The target is a cupredoxin-like domain-containing protein from Tessaracoccus: MRRLLVLLTAMLSVGCTAPTADPVTVELDVPEAGIAQPLEQHVDLGAEVTLRITSAVDDELHVHGYELHIVTPAGETVEEVFEADMSGSYEIESHQAGQVYMNLIVS

The starting binder is a 117-residue nanobody: QLQLVESGGGLVQAGGSMRLSCAASGSISRDIMGWHRQAPGKQRELVAAINTEGTYYDDSVKGRFTISRDNTKNTVYLQMNSLKVEDTAVYYCARRALIAGGYKGYWGQGTQVTVSS

Predicted starting complex, target first:
Amino acid sequence: MRRLLVLLTAMLSVGCTAPTADPVTVELDVPEAGIAQPLEQHVDLGAEVTLRITSAVDDELHVHGYELHIVTPAGETVEEVFEADMSGSYEIESHQAGQVYMNLIVS
Amino acid sequence: QLQLVESGGGLVQAGGSMRLSCAASGSISRDIMGWHRQAPGKQRELVAAINTEGTYYDDSVKGRFTISRDNTKNTVYLQMNSLKVEDTAVYYCARRALIAGGYKGYWGQGTQVTVSS
């Protein structure tokens, strides 16, 4: 009886014993003209995400919700790693352009 | 195992004020700290965040809520003023700790805030 009740409670905590998701690399290549329409990128909830960014211009990208601020010097590839632990849709915005370059969808 | 302990929630009348606290184990000086809330049947949403660069607020709380931190106490605060019924939710402290290999996320157990009309 108590073990069955604990198993029901353990279903709410299954993430403690199983991998949450496979690691993923999200590539964002920004040309000099920028990105006019936001890209759509899906990642699994719980994934270790590597954002790999190469920008033709000096920029700083803001990952809303996760509140990451990523300095991207022109022509350099920059990587930022984080755990995608919140489901939802999150904008990645360019400070230089004042535009959203990507919608990151975590589910 | 890192722990985040929220406190300060409870029942408050609309128009009232409440201050939430979140005590973290270990230094938070390089971390991204935040408050999220989840109303029944809704997704958890960002309310406010603070890092070394500054503070960020959801539009629904700008001018009413203030996030702050005390790095000597490893504690983050959310001062909530002019509370509305729609602010009713469970409020979670969130920590994105900078470690080798990137940011790792941690969540508190949450504290209930109920705003009555």
């Amino acid at each position: 009886m108590r073990r069955l009740l604990v198993l029901l409670t353990a279903m709410l905590s299954v993430g403690c014993t199983a991998p949450t998701a496979d690691p993923v690399t999200v590539e964002l290549d920004v040309p000099e003209a920028g990105i006019a329409q936001p890209l759509e990128q899906h990642v699994d909830l719980g994934a270790e995400v590597t954002l790999r960014i190469t920008s033709a211009v000096d920029d700083e990208l803001h990952v809303h919700g996760y509140e990451l601020h990523i300095v991207t010097p022109a022509g350099e590839t920059v990587e930022e790693v984080f755990e995608a632990d919140m489901s939802g849709s999150y904008e990645i915005e360019s400070h230089q352009a004042g535009q959203v370059y990507m919608n990151l969808i975590v589910s | 195992q890192l722990q985040l302990v929220e406190s300060g929630g409870g029942l408050v009348q609309a128009g009232g004020s409440m201050r939430l606290s979140c005590a973290a184990s270990g230094s938070i000086s390089r971390d991204i700290m935040g408050w999220h809330r989840q109303a029944p049947g809704k997704q958890r949403e960002l309310v406010a965040a603070i890092n070394t660069e500054g503070t960020y607020y959801d539009d629904s709380v700008k001018g009413r809520f203030t996030i702050s931190r005390d790095n000597t106490k490893n504690t983050v605060y959310l001062q909530m003023n002019s509370l509305k019924v729609e602010d009713t939710a469970v409020y979670y402290c969130a920590r994105r700790a900078l470690i080798a290999g990137g940011y790792k996320g941690y969540w508190g157990q949450g504290t209930q805030v109920t705003v009555s009309s």

The site is acidic, with target Glu67, Glu83 and Asp85 lying among Tyr66, Leu68 and Met86. Binder Ile32, Leu46, Ala49 and Tyr56 gather around Glu67, while the binder's CDR3 loop runs along the target strand carrying Val81 and Glu83. Numbering is sequential along each chain and follows no antibody scheme.

Each candidate makes one swap in the parent, the best design so far. Every structure and outcome here is computed, and none is measured.

Problem: Is I32L predicted to strengthen or weaken the complex with the target?

Solution: Weaken it. In the parent, Ile32 of CDR1 rests against target Glu67, whereas the leucine candidate cannot be placed reliably. The two side chains are equal in size, so the position of the branch may matter.

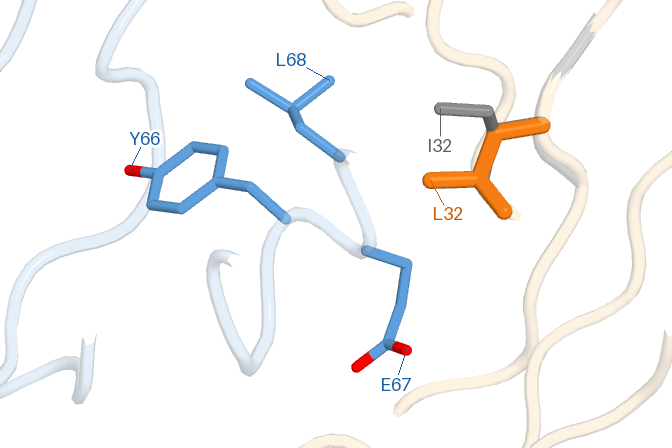
I32L is overlaid on the parent's pose, with the old side chain gray, the new one orange, and target Tyr66, Glu67 and Leu68 blue. Throughout, dashed lines are the polar contacts of just the one model drawn; the text follows the consensus of the predictions, so the two can differ.

Problem: Is the target expected to be bound less tightly after G105K?

Solution: Yes, less tightly. Gly105 of CDR3 only grazes target Glu83 and Asp85. Lysine looks like a good partner for these acids, yet no dependable binding pose emerges. The loop may need glycine's small size or backbone freedom.

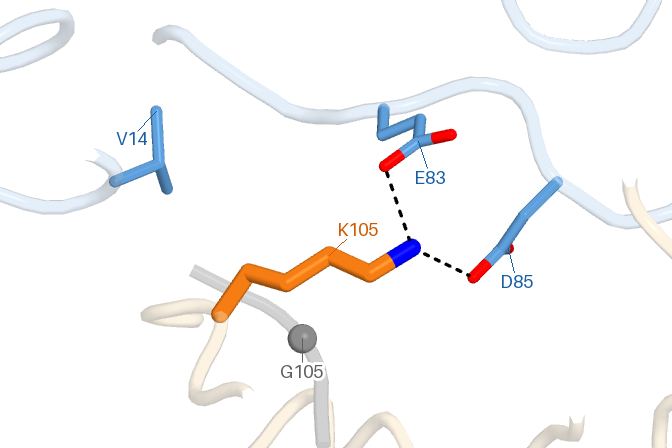
G105K is shown with target Val14, Glu83 and Asp85.

Problem: What happens to predicted affinity when I32T is introduced into the binder?

Solution: Affinity falls. Threonine branches as isoleucine does, but offers less nonpolar surface to target Glu67, and the pose becomes uncertain. Together with the leucine result, this suggests that both shape and bulk count.

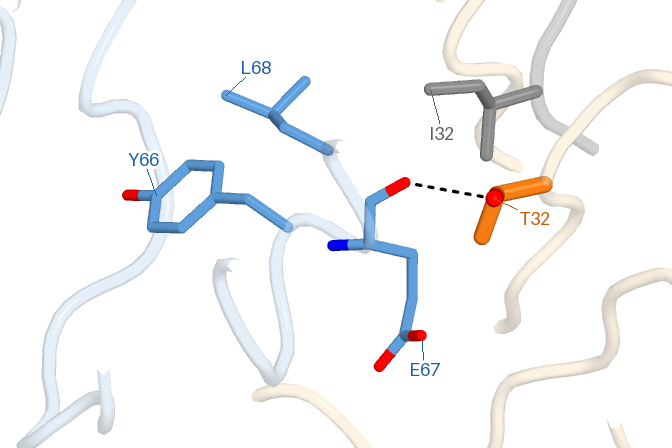
I32T is shown with target Tyr66, Glu67 and Leu68.

Problem: Is the computed effect of N51G on affinity enhancing, neutral or detrimental?

Solution: Detrimental. Asn51 of CDR2 only brushes target Glu67 and His69, and the glycine candidate has no clear placement. Such light contacts do not explain the loss, though glycine may loosen the loop.

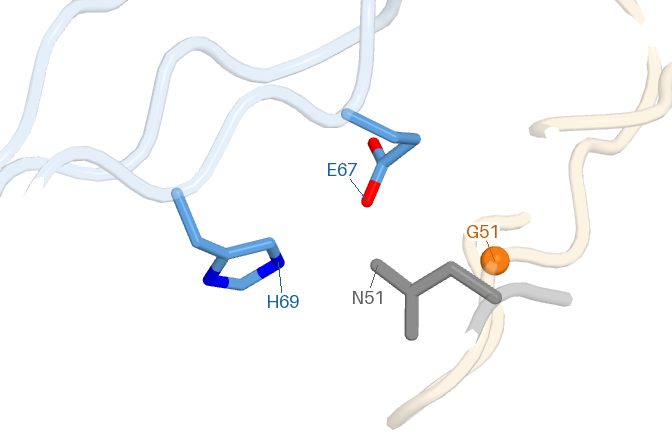
N51G is shown with target Glu67 and His69.

Problem: Would R96V strengthen the binder's modelled grip on the target?

Solution: No, it weakens the grip. Arg96 of CDR3 lies against target Tyr66 and Met86 and forms a salt bridge with Asp85. Valine, which yields no trustworthy pose, has neither the reach nor the charge for that arrangement.

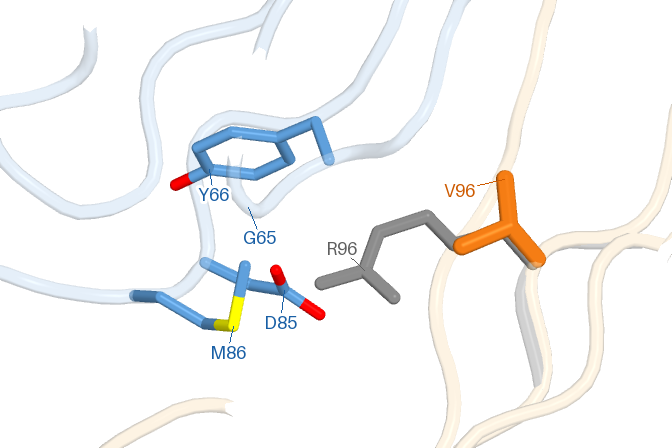
R96V is overlaid on the parent's pose beside target Tyr66, Asp85 and Met86.

Problem: Does Y56F strengthen predicted binding to the target?

Solution: No, binding gets weaker. Tyr56 of CDR2 leans on target Glu67, and removing just its hydroxyl leaves the pose in doubt. The hydroxyl may suit these polar surroundings, although no specific hydrogen bond accounts for the result.

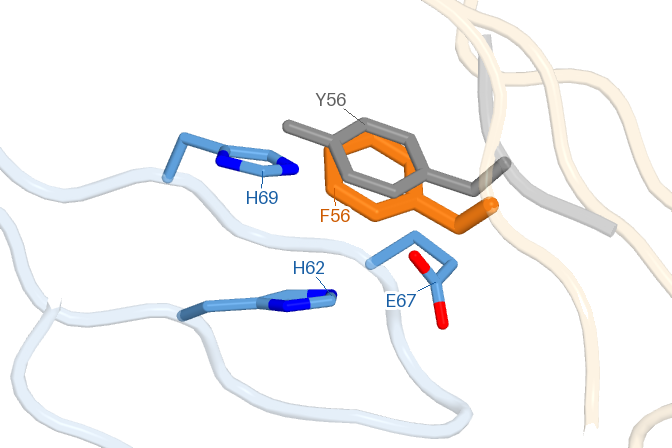
Y56F is shown with target His62, Glu67 and His69.

Problem: Does R96Y strengthen or weaken the modelled complex?

Solution: It weakens it. A tyrosine ring could in principle take over arginine's packing against target Tyr66 and Met86, but it cannot form the salt bridge to Asp85. The candidate finds no convincing position.

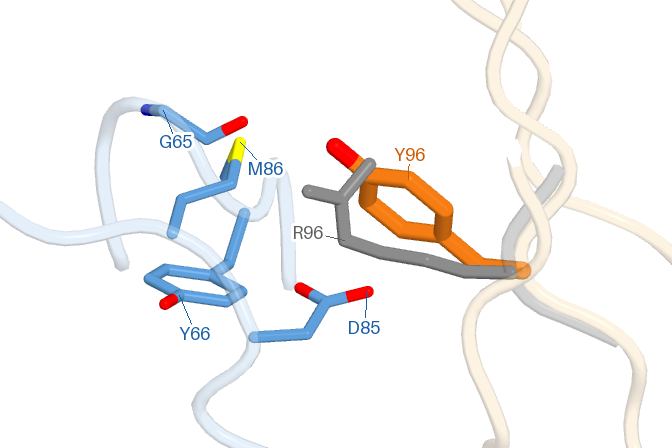
R96Y is overlaid on the parent's pose beside target Tyr66, Asp85 and Met86.

Problem: Is the target predicted to be bound less tightly after G105Y?

Solution: Yes, less tightly. Glycine's faint contact with target Glu83 and Asp85 gives way to an unresolved pose. A charged and an aromatic replacement both lose, which points to limited room or a backbone shape that favors glycine.

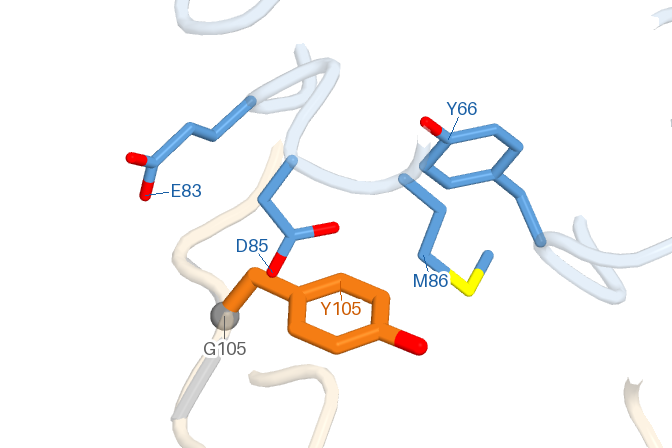
G105Y is overlaid on the parent's pose beside target Tyr66, Glu83, Asp85 and Met86.

Problem: What happens to computed affinity when R96L is introduced?

Solution: Affinity falls. Leucine resembles the hydrocarbon stem of arginine but offers target Asp85 no countercharge, and its placement is unreliable. Nonpolar contact with Tyr66 and Met86 is probably not enough.

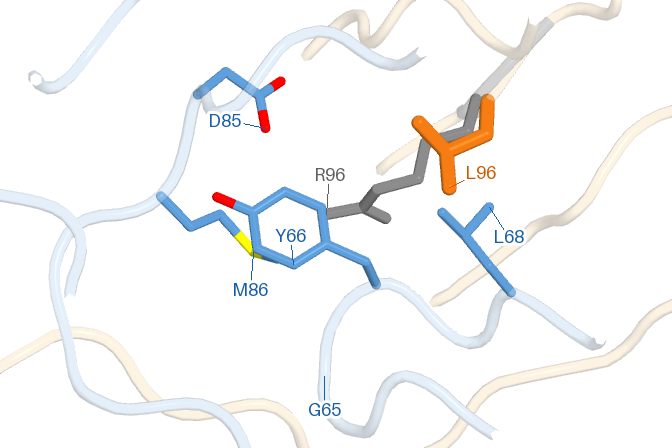
R96L is overlaid on the parent's pose beside target Tyr66, Leu68, Asp85 and Met86.

Problem: Classify the predicted effect of R96W on affinity: enhancing, neutral or detrimental?

Solution: Detrimental. Tryptophan brings a broad ring and a hydrogen-bond donor, yet gives no settled pose. A neutral donor seems a poor substitute for arginine's charge beside target Asp85.

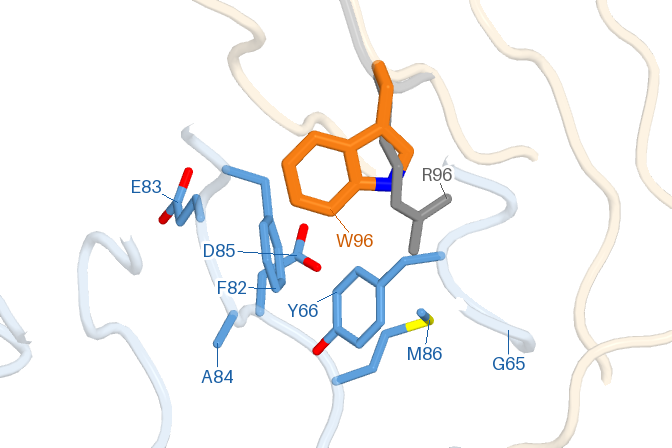
R96W is overlaid on the parent's pose beside target Tyr66, Phe82, Asp85 and Met86.

Problem: Would R96S be expected to strengthen the binder's grip?

Solution: No, it weakens the grip. Serine is short and uncharged where arginine reaches target Tyr66, Asp85 and Met86, and the pose is again doubtful. Since a small residue also loses, crowding alone is unlikely to explain the results here.

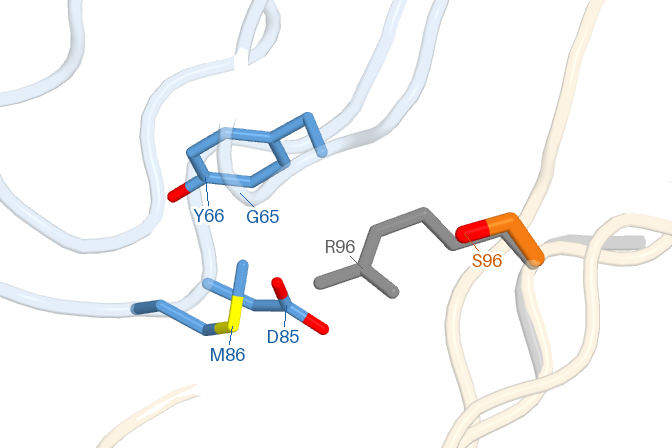
R96S is overlaid on the parent's pose beside target Tyr66, Asp85 and Met86.

Problem: Does R96F strengthen computed binding to the target?

Solution: No, binding gets weaker. Phenylalanine removes the charged partner of target Asp85, and its own contacts cannot be assigned with confidence. Neutral side chains of many shapes fall short, making lost charge the likeliest common cause.

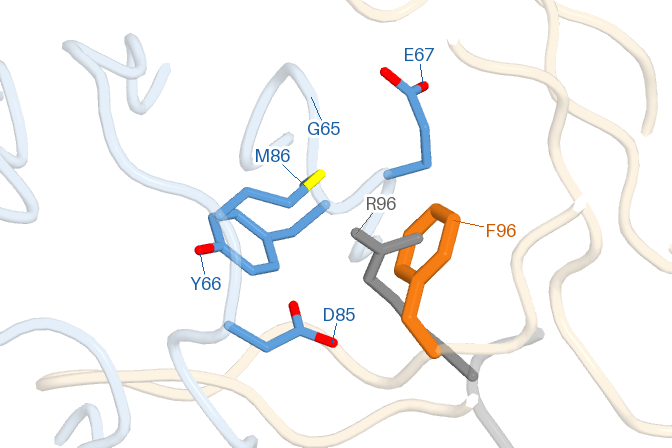
R96F is overlaid on the parent's pose beside target Tyr66, Asp85 and Met86.

Problem: Does K104E strengthen or weaken the predicted complex?

Solution: It weakens it. Lys104 of CDR3 forms a salt bridge with target Glu83. Glutamate plausibly turns that attraction into repulsion, and no reliable pose results. The starting binder remains the parent.

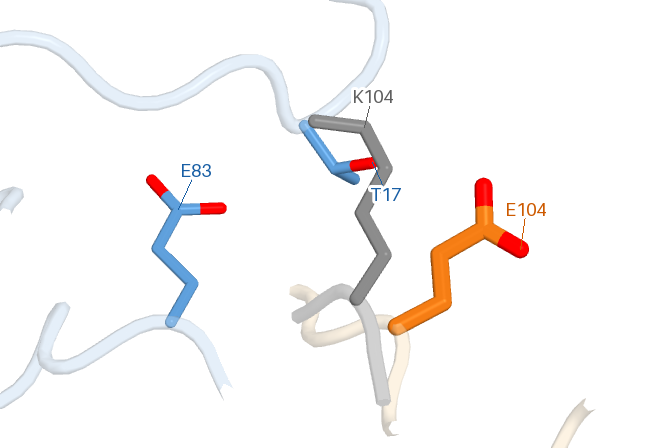
K104E is shown with target Thr17 and Glu83.

Problem: Is the target expected to be bound less tightly after G54Y?

Solution: No, far more tightly. Gly54 of CDR2 has no lasting contact, whereas tyrosine hydrogen-bonds to target Glu60 and lies against His69. Its hydroxyl suits the carboxylate and its ring suits the histidine, which probably explains the gain. The binder also shifts, and its Ile32 now reaches target Leu68. This candidate becomes the parent.

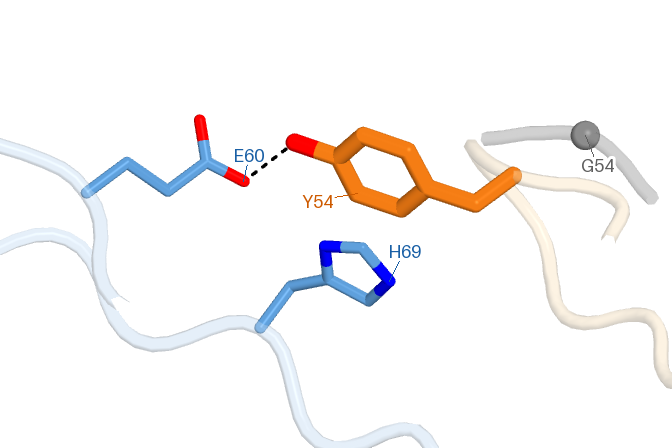
G54Y is shown with target Glu60 and His69.

Problem: What happens to predicted affinity when G102V is introduced?

Solution: Affinity rises. Gly102 of CDR3 scarcely meets target Val81, while valine nestles against Glu48, Val81 and Phe82. The added packing apparently outweighs two losses: binder Ile32's contact with target Leu68, and binder Gly105's backbone hydrogen bond to target Glu83. The swap is carried forward with G54Y.

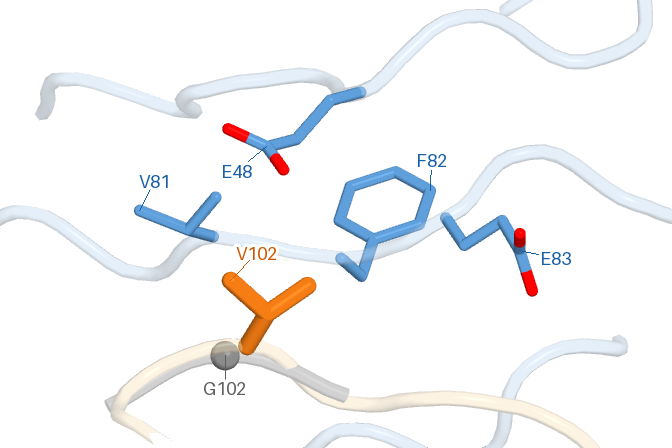
G102V is shown with target Glu48, Val81, Phe82 and Glu83.

Problem: Is the modelled effect of T52G on affinity enhancing, neutral or detrimental?

Solution: Enhancing. Neither threonine nor glycine at this CDR2 position keeps contact with the target, so the effect looks indirect. Binder Asn51 gains a hydrogen bond to the backbone of target Glu67, and binder Ile32 and Arg96 regain contact with target Leu68 and Met86, respectively. Glycine may let the loop settle more comfortably. The parent now includes this swap too.

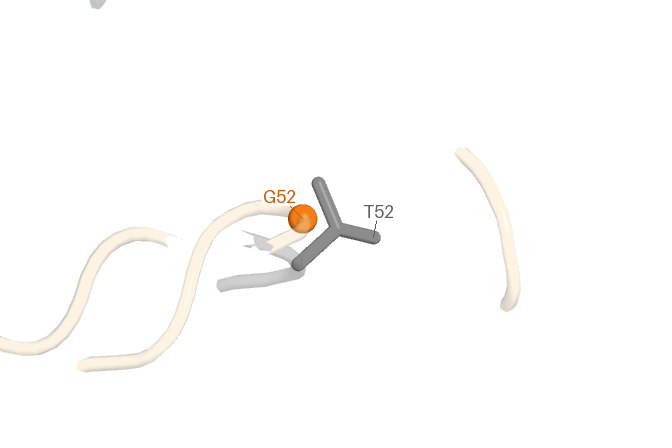
T52G is shown with no target residue near enough to draw.

Problem: Would R96K strengthen the binder's predicted grip?

Solution: No, binding stays roughly where it is. Lysine keeps the salt bridge to target Asp85 and the contact with Tyr66, but loses Met86. This supports positive charge as the main requirement, although the neutral replacements belong to a different parent. Arg96 is retained.

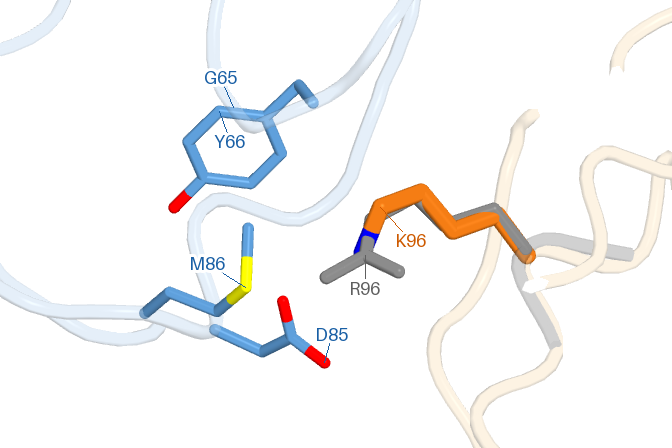
R96K is shown with target Gly65, Tyr66, Asp85 and Met86.

The best design combines G54Y, G102V and T52G, and is predicted to bind far better than the start: QLQLVESGGGLVQAGGSMRLSCAASGSISRDIMGWHRQAPGKQRELVAAINGEYTYYDDSVKGRFTISRDNTKNTVYLQMNSLKVEDTAVYYCARRALIAGVYKGYWGQGTQVTVSS

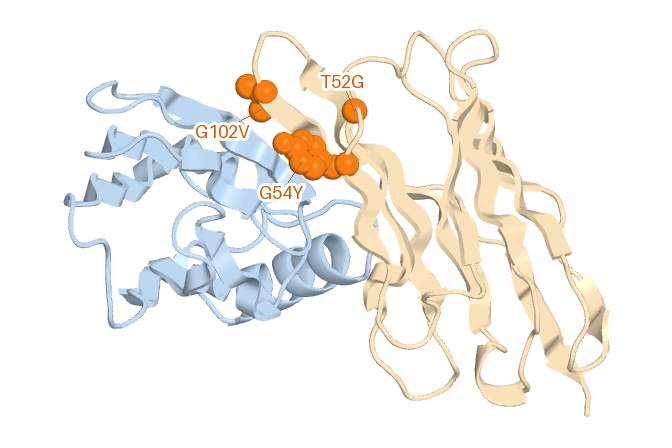
The whole complex is shown with the target pale blue, the binder pale orange and the changed side chains as orange spheres.

For this target, the predictions favor a long, positive side chain at binder position 96, facing target Asp85. They also favor tyrosine at 54 to reach target Glu60 and His69, a compact nonpolar valine at 102 against target Val81 and Phe82, and glycine at 52 and 105. Around target Glu67, binder Ile32, Asn51 and Tyr56 each outperform the replacements tried.

The modelled interface also rests on positions that no swap tests. Binder Tyr103 pairs its backbone with target Val81 and Glu83, binder Trp107 engages target Asp85 and Met86, and binder Leu46 and Ala49 lie against target Glu67.

The predictions argue against neutral residues at binder position 96, large side chains at 105, and trimming or reshaping 32, 51 and 56. They also disfavor glutamate at 104, although the starting salt bridge there is not among the best design's contacts.